# A two-helix minibinder against a bacterial cupin

Target, a bacterial cupin domain-containing protein: MRKVDVLAAFERITEPWDPRVAAQLNGQHVRLARLRGAFVWHRHEHEDELFYVVRGQLRIEFRDRSVELGENELLVVPRGVEHRPVAEPEALVMLFEPASTVNTGDVRNEHTVREPRRLDPEEGRQ

Starting binder, 63 residues: SPEERARLRAEIRAQISGLYRAASAITKRARDEGRPVSPEEKREQERILREKDVHEAQLRALQ

Predicted structure:
Amino acid sequence: MRKVDVLAAFERITEPWDPRVAAQLNGQHVRLARLRGAFVWHRHEHEDELFYVVRGQLRIEFRDRSVELGENELLVVPRGVEHRPVAEPEALVMLFEPASTVNTGDVRNEHTVREPRRLDPEEGRQ
Amino acid sequence: SPEERARLRAEIRAQISGLYRAASAITKRARDEGRPVSPEEKREQERILREKDVHEAQLRALQ
Repeated sequence: MRKVDVLAAFERITEPWDPRVAAQLNGQHVRLARLRGAFVWHRHEHEDELFYVVRGQLRIEFRDRSVELGENELLVVPRGVEHRPVAEPEALVMLFEPASTVNTGDVRNEHTVREPRRLDPEEGRQ
Repeated sequence: SPEERARLRAEIRAQISGLYRAASAITKRARDEGRPVSPEEKREQERILREKDVHEAQLRALQ
């Protein structure tokens, strides 16, 4: 069992849209991702997805409304709900979701990450 | 010394956090005023992000 310093871990996640697995529990991942700009409209048919903002500002757009998330705020997007995260200019985000979750959901594009790399615990420590 | 390195890392991290908050404040202000972020405000956010990237690189070099 190892402690993860979340802010220190982000020091090694330099590319946007490149989620890393920081921890695993109960068949789920805690993922860390640098978000920059607007993502694609997508949905996750079988996965609820939690967004927690560690730094920056994130807007989660839905077709009929949007939700603004600032530092230390979170939102669960239920399965089947189409959404688009927008970070302007950048947000450091922690995700909590089943290990099966593909970040672009029902869409495939240049940002699609099917099997995110694990965060090296020793590289994320202080 | 290890203590000096830890103090410098903490200082750089505080600067990075402040830069994120400064960029977020620009977005929040525009939204509170019911308007989009202006081109001038976007340029300022871009400057902030570049400064933040420099600090992140410095932090990585201090490992």

The target site combines a helical patch around E11, strands carrying R34, R55, E68 and L92, and a loop through E88, P89 and E90. The binder's first helix runs from target E11 toward target E68, while its second passes the loop and returns toward target E11.

Structures and outcomes alike are computed from modelled interfaces, not measured. Each variant makes one or more swaps in the binder and is compared with the parent, the best design so far.

## The helical patch and the center of the site

The first variant is R13F, in helix 1, where the arginine forms a salt bridge with target E11. Predicted binding holds about steady, and the parent stays. The phenylalanine rests against target L7 and A8, so nonpolar contact plausibly makes up for the lost charge pair.

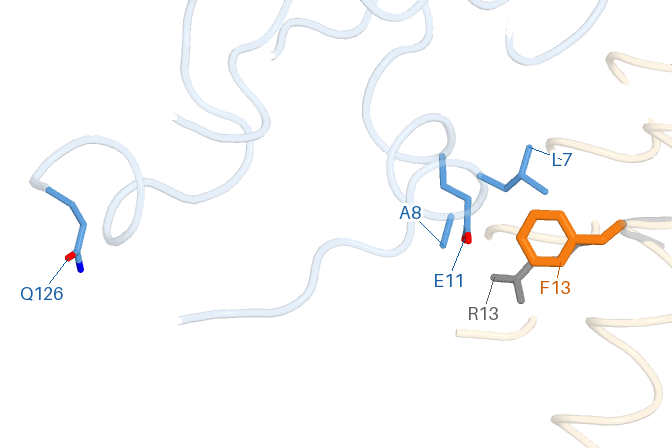
R13F beside target L7, A8 and E11, with the old side chain gray, the new one orange and target residues blue. Throughout, dashed lines are the polar contacts of just the one model drawn; only those that persist from model to model count as bonds in the text.

R9N/Y20N changes helix 1 in two places. Binder R9 pairs with target E11, while binder Y20 hydrogen-bonds to target R34 and E90 and lies against R55, G56, E90 and L92. The pair is expected to weaken the complex greatly and is dropped. The binder cannot be placed reliably, so its new contacts are unknown. Asparagine probably cannot replace the tyrosine's reach and broad ring, although the swaps are not tested separately.

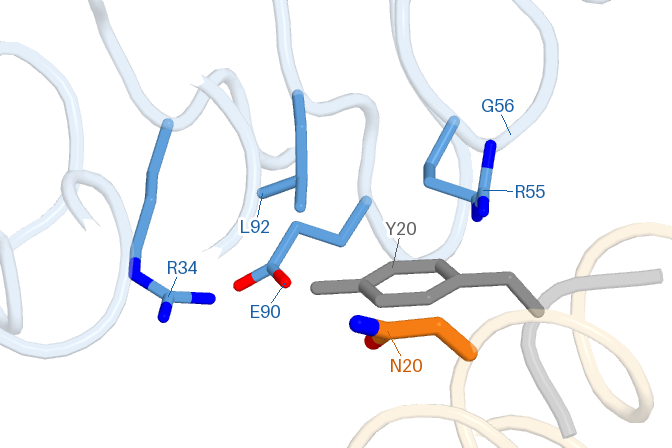
Y20N among target R34, R55, G56, E90 and L92.

In A23G/K52R, the helix 1 alanine touches target P89, and the helix 2 lysine bridges to target E90 near the positive R34 and R36. The predicted verdict is strongly favorable, and this variant becomes the parent. Binder G23 only grazes target E88 and P89, R52 keeps the lysine's partners, and binder R13 gains a salt bridge to target D5. Some like-charge pairings also disappear, including binder R21 with target R55. Glycine may let the helix settle against the loop, and arginine may engage the carboxylate better, but this variant cannot divide the credit.

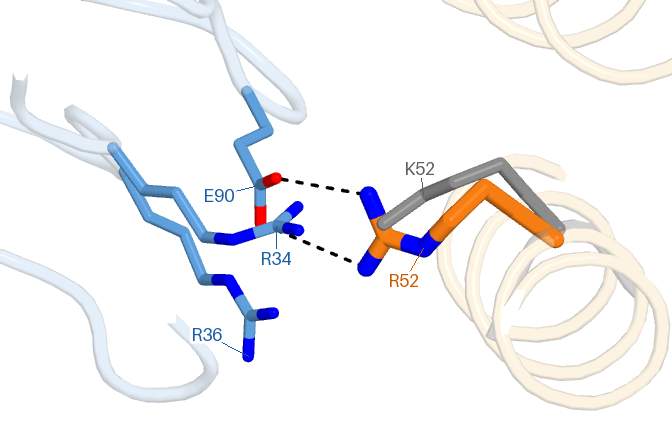
K52R with target R34, R36 and E90.

## Helix 1 along the strands and loop

R31Y/D32R lies at the far end of helix 1, where R31 touches and forms a salt bridge with target E68, and D32 has no lasting target contact. The prediction is enhanced binding, so both swaps carry forward. Binder Y31 lies against target R59 and E68 and hydrogen-bonds to E88, while binder K28 now meets target Q57. The ring's broader coverage is a likely reason, though the charge reversal at 32 could contribute even without a steady contact.

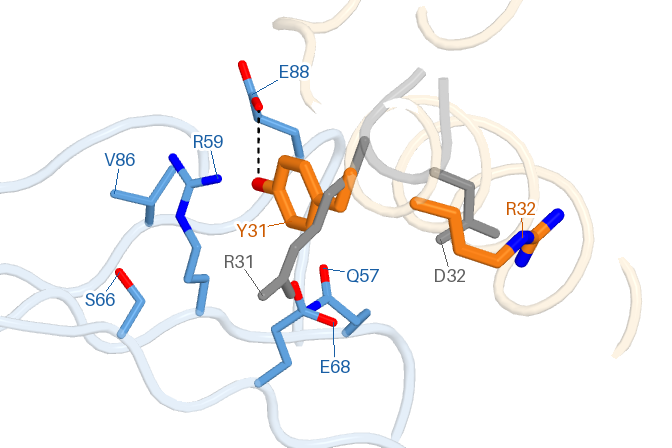
R31Y/D32R with target Q57, R59, E68 and E88.

G23S puts a side chain where the glycine skims target E88 and P89. With it, the modelled complex is weaker, and glycine stays. The serine contacts target P89, but binder Y20 loses packing against target G56 and E90, as does binder T27 against target E88. Even a small side chain here seems to prop the helix away from its other contacts.

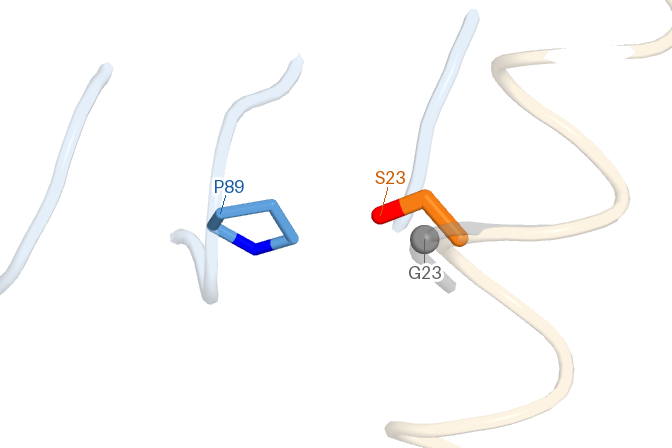
G23S beside target P89.

T27R replaces a helix 1 threonine that sits against target E88 and hydrogen-bonds to its backbone. Binding drops sharply, per the model, and the parent stands. No dependable bound arrangement emerges. An arginine near a glutamate sounds attractive, but a threonine that reaches the target backbone implies close quarters, probably too close for so long a side chain.

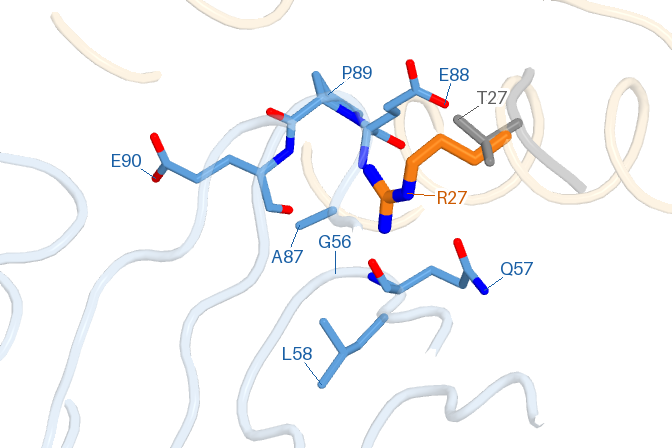
T27R laid onto the parent's pose, near target Q57, E88, P89 and E90.

R21P/Y31N alters binder R21, which pairs with target E71, and Y31, which contacts target R59, E68 and E88. It is expected to weaken the complex severely and is set aside. The proline makes no stable contact, the asparagine hydrogen-bonds only to target E68, and binder Y20 loses some packing. Proline lacks the backbone NH that a helix uses for hydrogen bonding, so distortion may compound the loss of the ring.

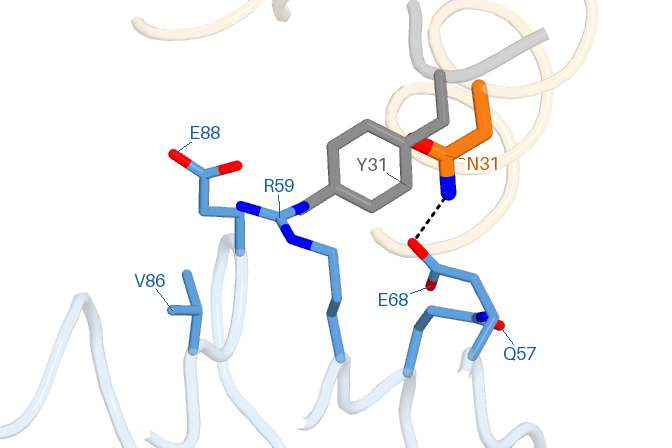
Y31N with target R59, E68, V86 and E88.

## Both helices across the charged surface

G23M/E56Q changes the glycine beside target E88 and P89, along with a helix 2 glutamate that bridges to target R34. The computed verdict is unfavorable, and neither swap is kept. The methionine meets target P89, the glutamine scarcely reaches R34, and binder Y20 again loses target G56. Crowding at 23 would echo the serine result, but the missing salt bridge could also matter.

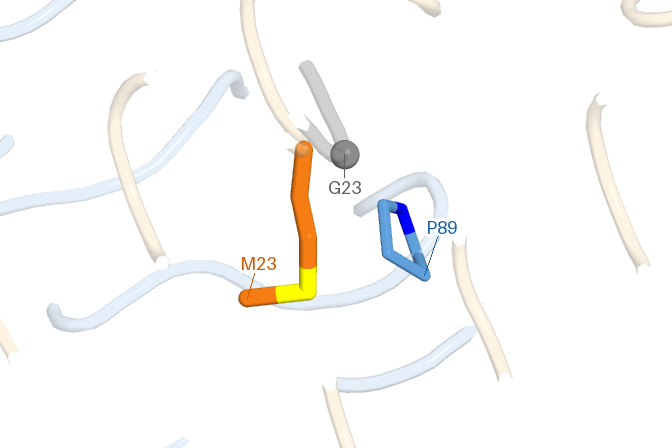
G23M beside target P89.

L59F/Q63S sits near the binder's C terminus, where L59 in helix 2 leans on target E11 and the terminal Q63 hydrogen-bonds to it. The prediction is reduced binding, so the parent remains. The phenylalanine still touches target E11, but the serine has no steady partner, and binder R9 and R13 lose their bridges to that glutamate. The ring may disturb this polar cluster, or serine may be too short to join it.

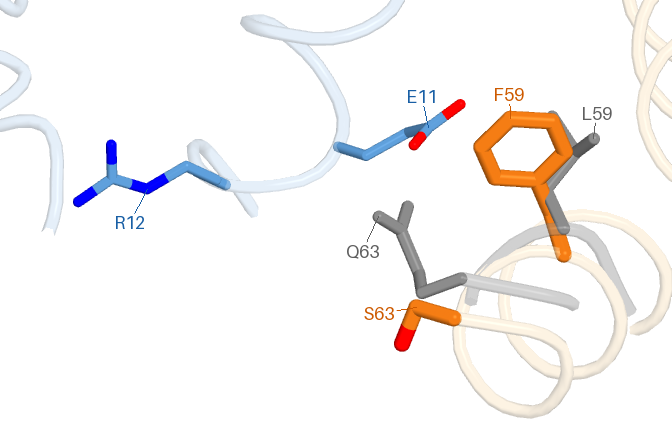
L59F/Q63S with target E11 and R12.

E40A/R52K removes a helix 2 glutamate with no persistent target contact and restores lysine where arginine pairs with target E90. The modelled complex is much weaker, and the variant is discarded. Lysine keeps the same partners, while binder R13 loses its bridge to target D5. These contacts hardly explain so large a drop. Together with A23G/K52R, the result suggests a preference for arginine at 52, though neither variant isolates it.

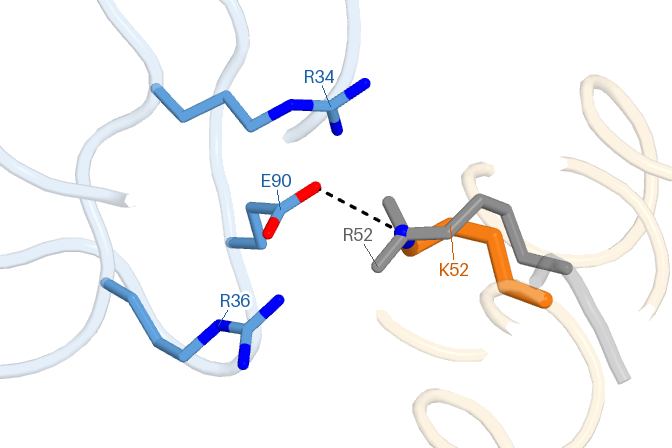
R52K with target R34, R36 and E90.

In S24Y/E56D, the helix 1 serine hydrogen-bonds to the backbone of target Q57, and the glutamate pairs with target R34. Predicted binding falls steeply, leaving the parent in place. The binder's position becomes too uncertain to assign contacts. Tyrosine may not fit where serine approaches the backbone, and aspartate keeps the charge but may lack the reach.

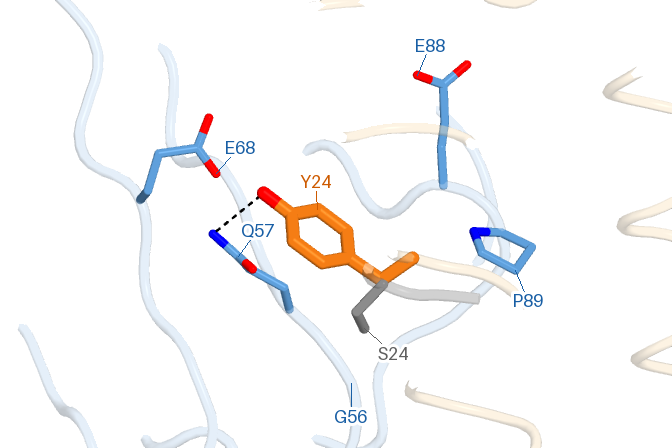
S24Y near target G56, Q57, E88 and P89.

R13E/G23D changes the arginine bridging to target D5 and E11 and the glycine facing target E88 and P89. These swaps are expected to weaken the complex greatly and are not retained. There is no trustworthy placement to inspect. Both put negative charge near acidic target residues, making repulsion plausible, and the aspartate may also crowd the loop.

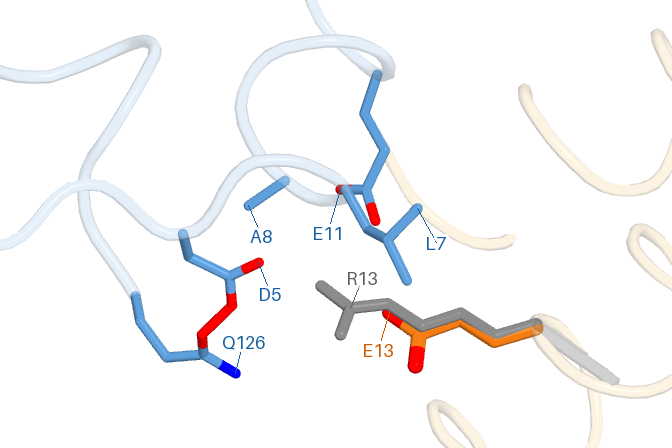
R13E laid onto the parent's pose, near target D5, L7, A8 and E11.

## Helix 2 and the C terminus

Q63F replaces the glutamine that hydrogen-bonds to target E11. The predicted verdict is unfavorable, so glutamine stays. The phenylalanine merely brushes target R125, and a new bridge from binder K42 to target E88 apparently does not compensate. The ring cannot reproduce the amide's hydrogen bond, which suggests that this end needs a polar side chain.

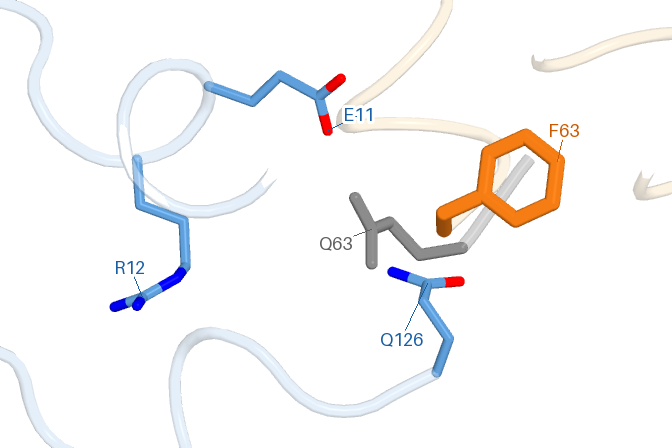
Q63F with target E11, R12 and Q126.

R52W/E56W exchanges the residues that form salt bridges with target E90 and R34, respectively. The prediction is greatly reduced binding, and the parent is retained. Binder W52 lies against target P89 and E90, and W56 spreads over target F10, E11, R34 and L92. However, binder R13 loses its bridge to target E11, and binder R60 approaches the like-charged target R34. Added bulk seems a poor substitute for matched charges here.

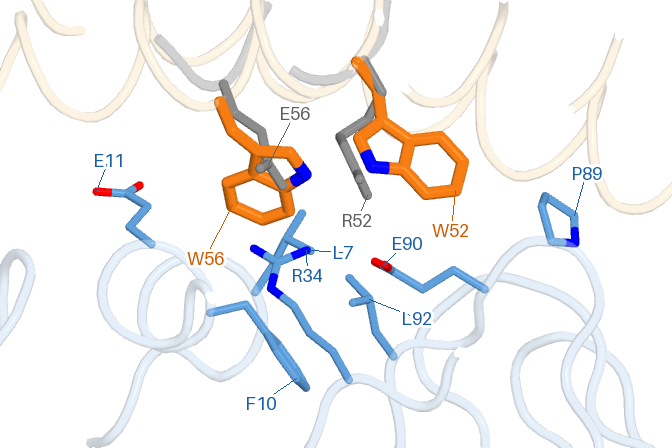
R52W/E56W among target F10, E11, R34, P89, E90 and L92.

L49M/E56V changes a leucine resting on target R36 and P89, plus the glutamate paired with target R34. With these swaps the computed complex is weaker, and neither carries forward. The methionine touches target P89 and E90, while the valine finds no regular partner. The lost salt bridge is a reasonable suspect, though methionine may share the blame.

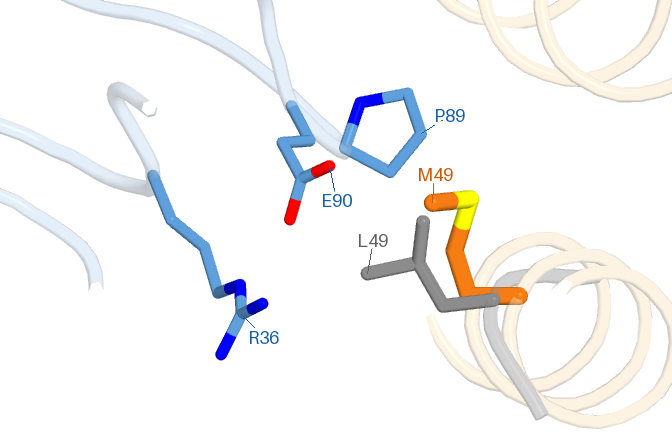
L49M with target R36, P89 and E90.

Q45Y replaces a helix 2 glutamine lying against target P89. Binding drops heavily in the model, and glutamine is kept. No reliable binding geometry is found, so contacts cannot explain the result. Aromatic rings often stack well on proline, but this one may lack the room or angle to do so.

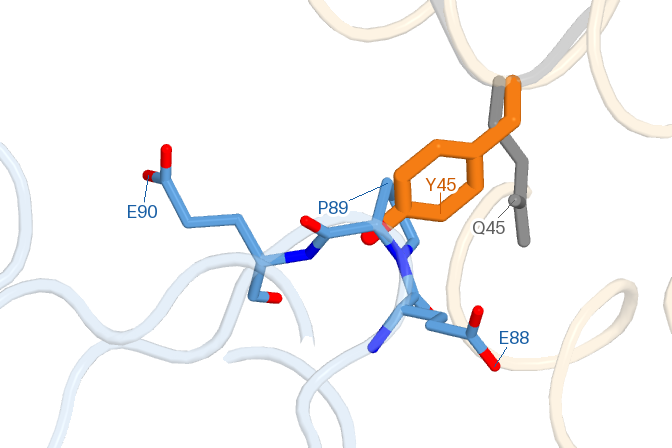
Q45Y laid onto the parent's pose, beside target E88, P89 and E90.

L59A shortens the helix 2 leucine that touches target E11. It is expected to strengthen the complex, and it becomes the parent. Alanine keeps the contact, while binder R60 now settles against target E11 and hydrogen-bonds to its backbone. A smaller side chain probably allows a closer approach, consistent with the poorer result for L59F/Q63S.

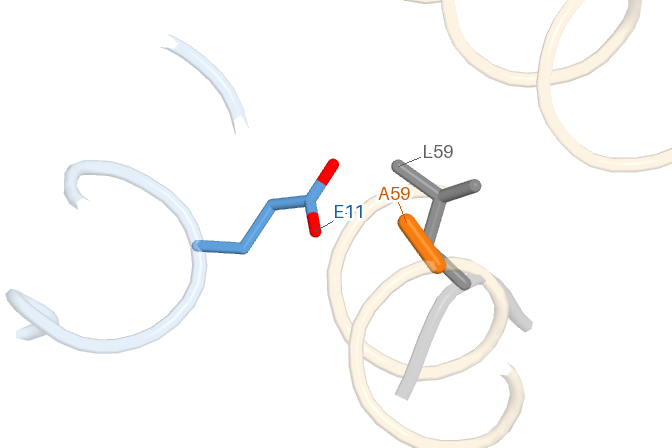
L59A beside target E11.

## The interface as a whole

The best design carries A23G/R31Y/D32R/K52R/L59A. It is predicted to bind far better than the start, and its interface is modelled with confidence.

Final binder: SPEERARLRAEIRAQISGLYRAGSAITKRAYREGRPVSPEEKREQERILRERDVHEAQARALQ

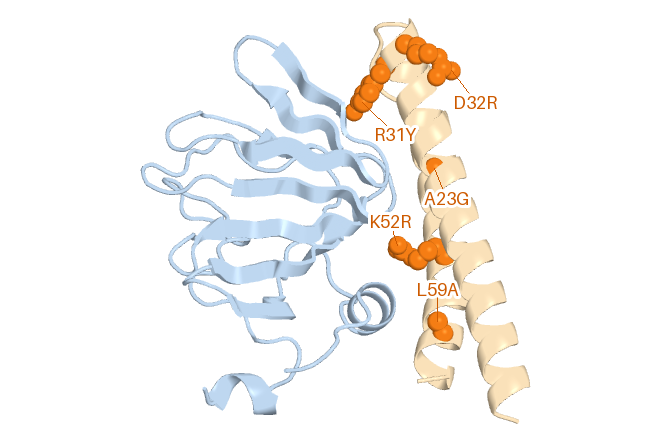
The final complex, with the target pale blue, the binder pale orange and side chains that differ from the start shown as orange spheres.

The predictions favor a binder that fits closely around the target's E88–E90 loop. On helix 1, that means tyrosine at 20 for packing and hydrogen bonds, glycine at 23 for clearance, and small hydroxyl residues at 24 and 27 to reach the target backbone. Tyrosine at 31, introduced alongside R32, covers target R59 and E68. Position 13 accepts arginine or, in the starting design, phenylalanine.

On helix 2, the favored design rests Q45 and L49 against the loop and matches charges, with R52 facing target E90 and E56 facing target R34. Near target E11, the predictions prefer a small alanine at 59 and a hydrogen-bonding glutamine at 63. Single swaps support the choices at 23, 27, 45, 59 and 63, whereas the other preferences rest on paired swaps and are less certain.

The predictions argue against adding bulk at binder positions 23, 24, 27, 45 and 59, putting proline in the middle of helix 1, facing the target's acidic patches with more acid, and trading the helix 2 salt bridges for hydrophobic contact.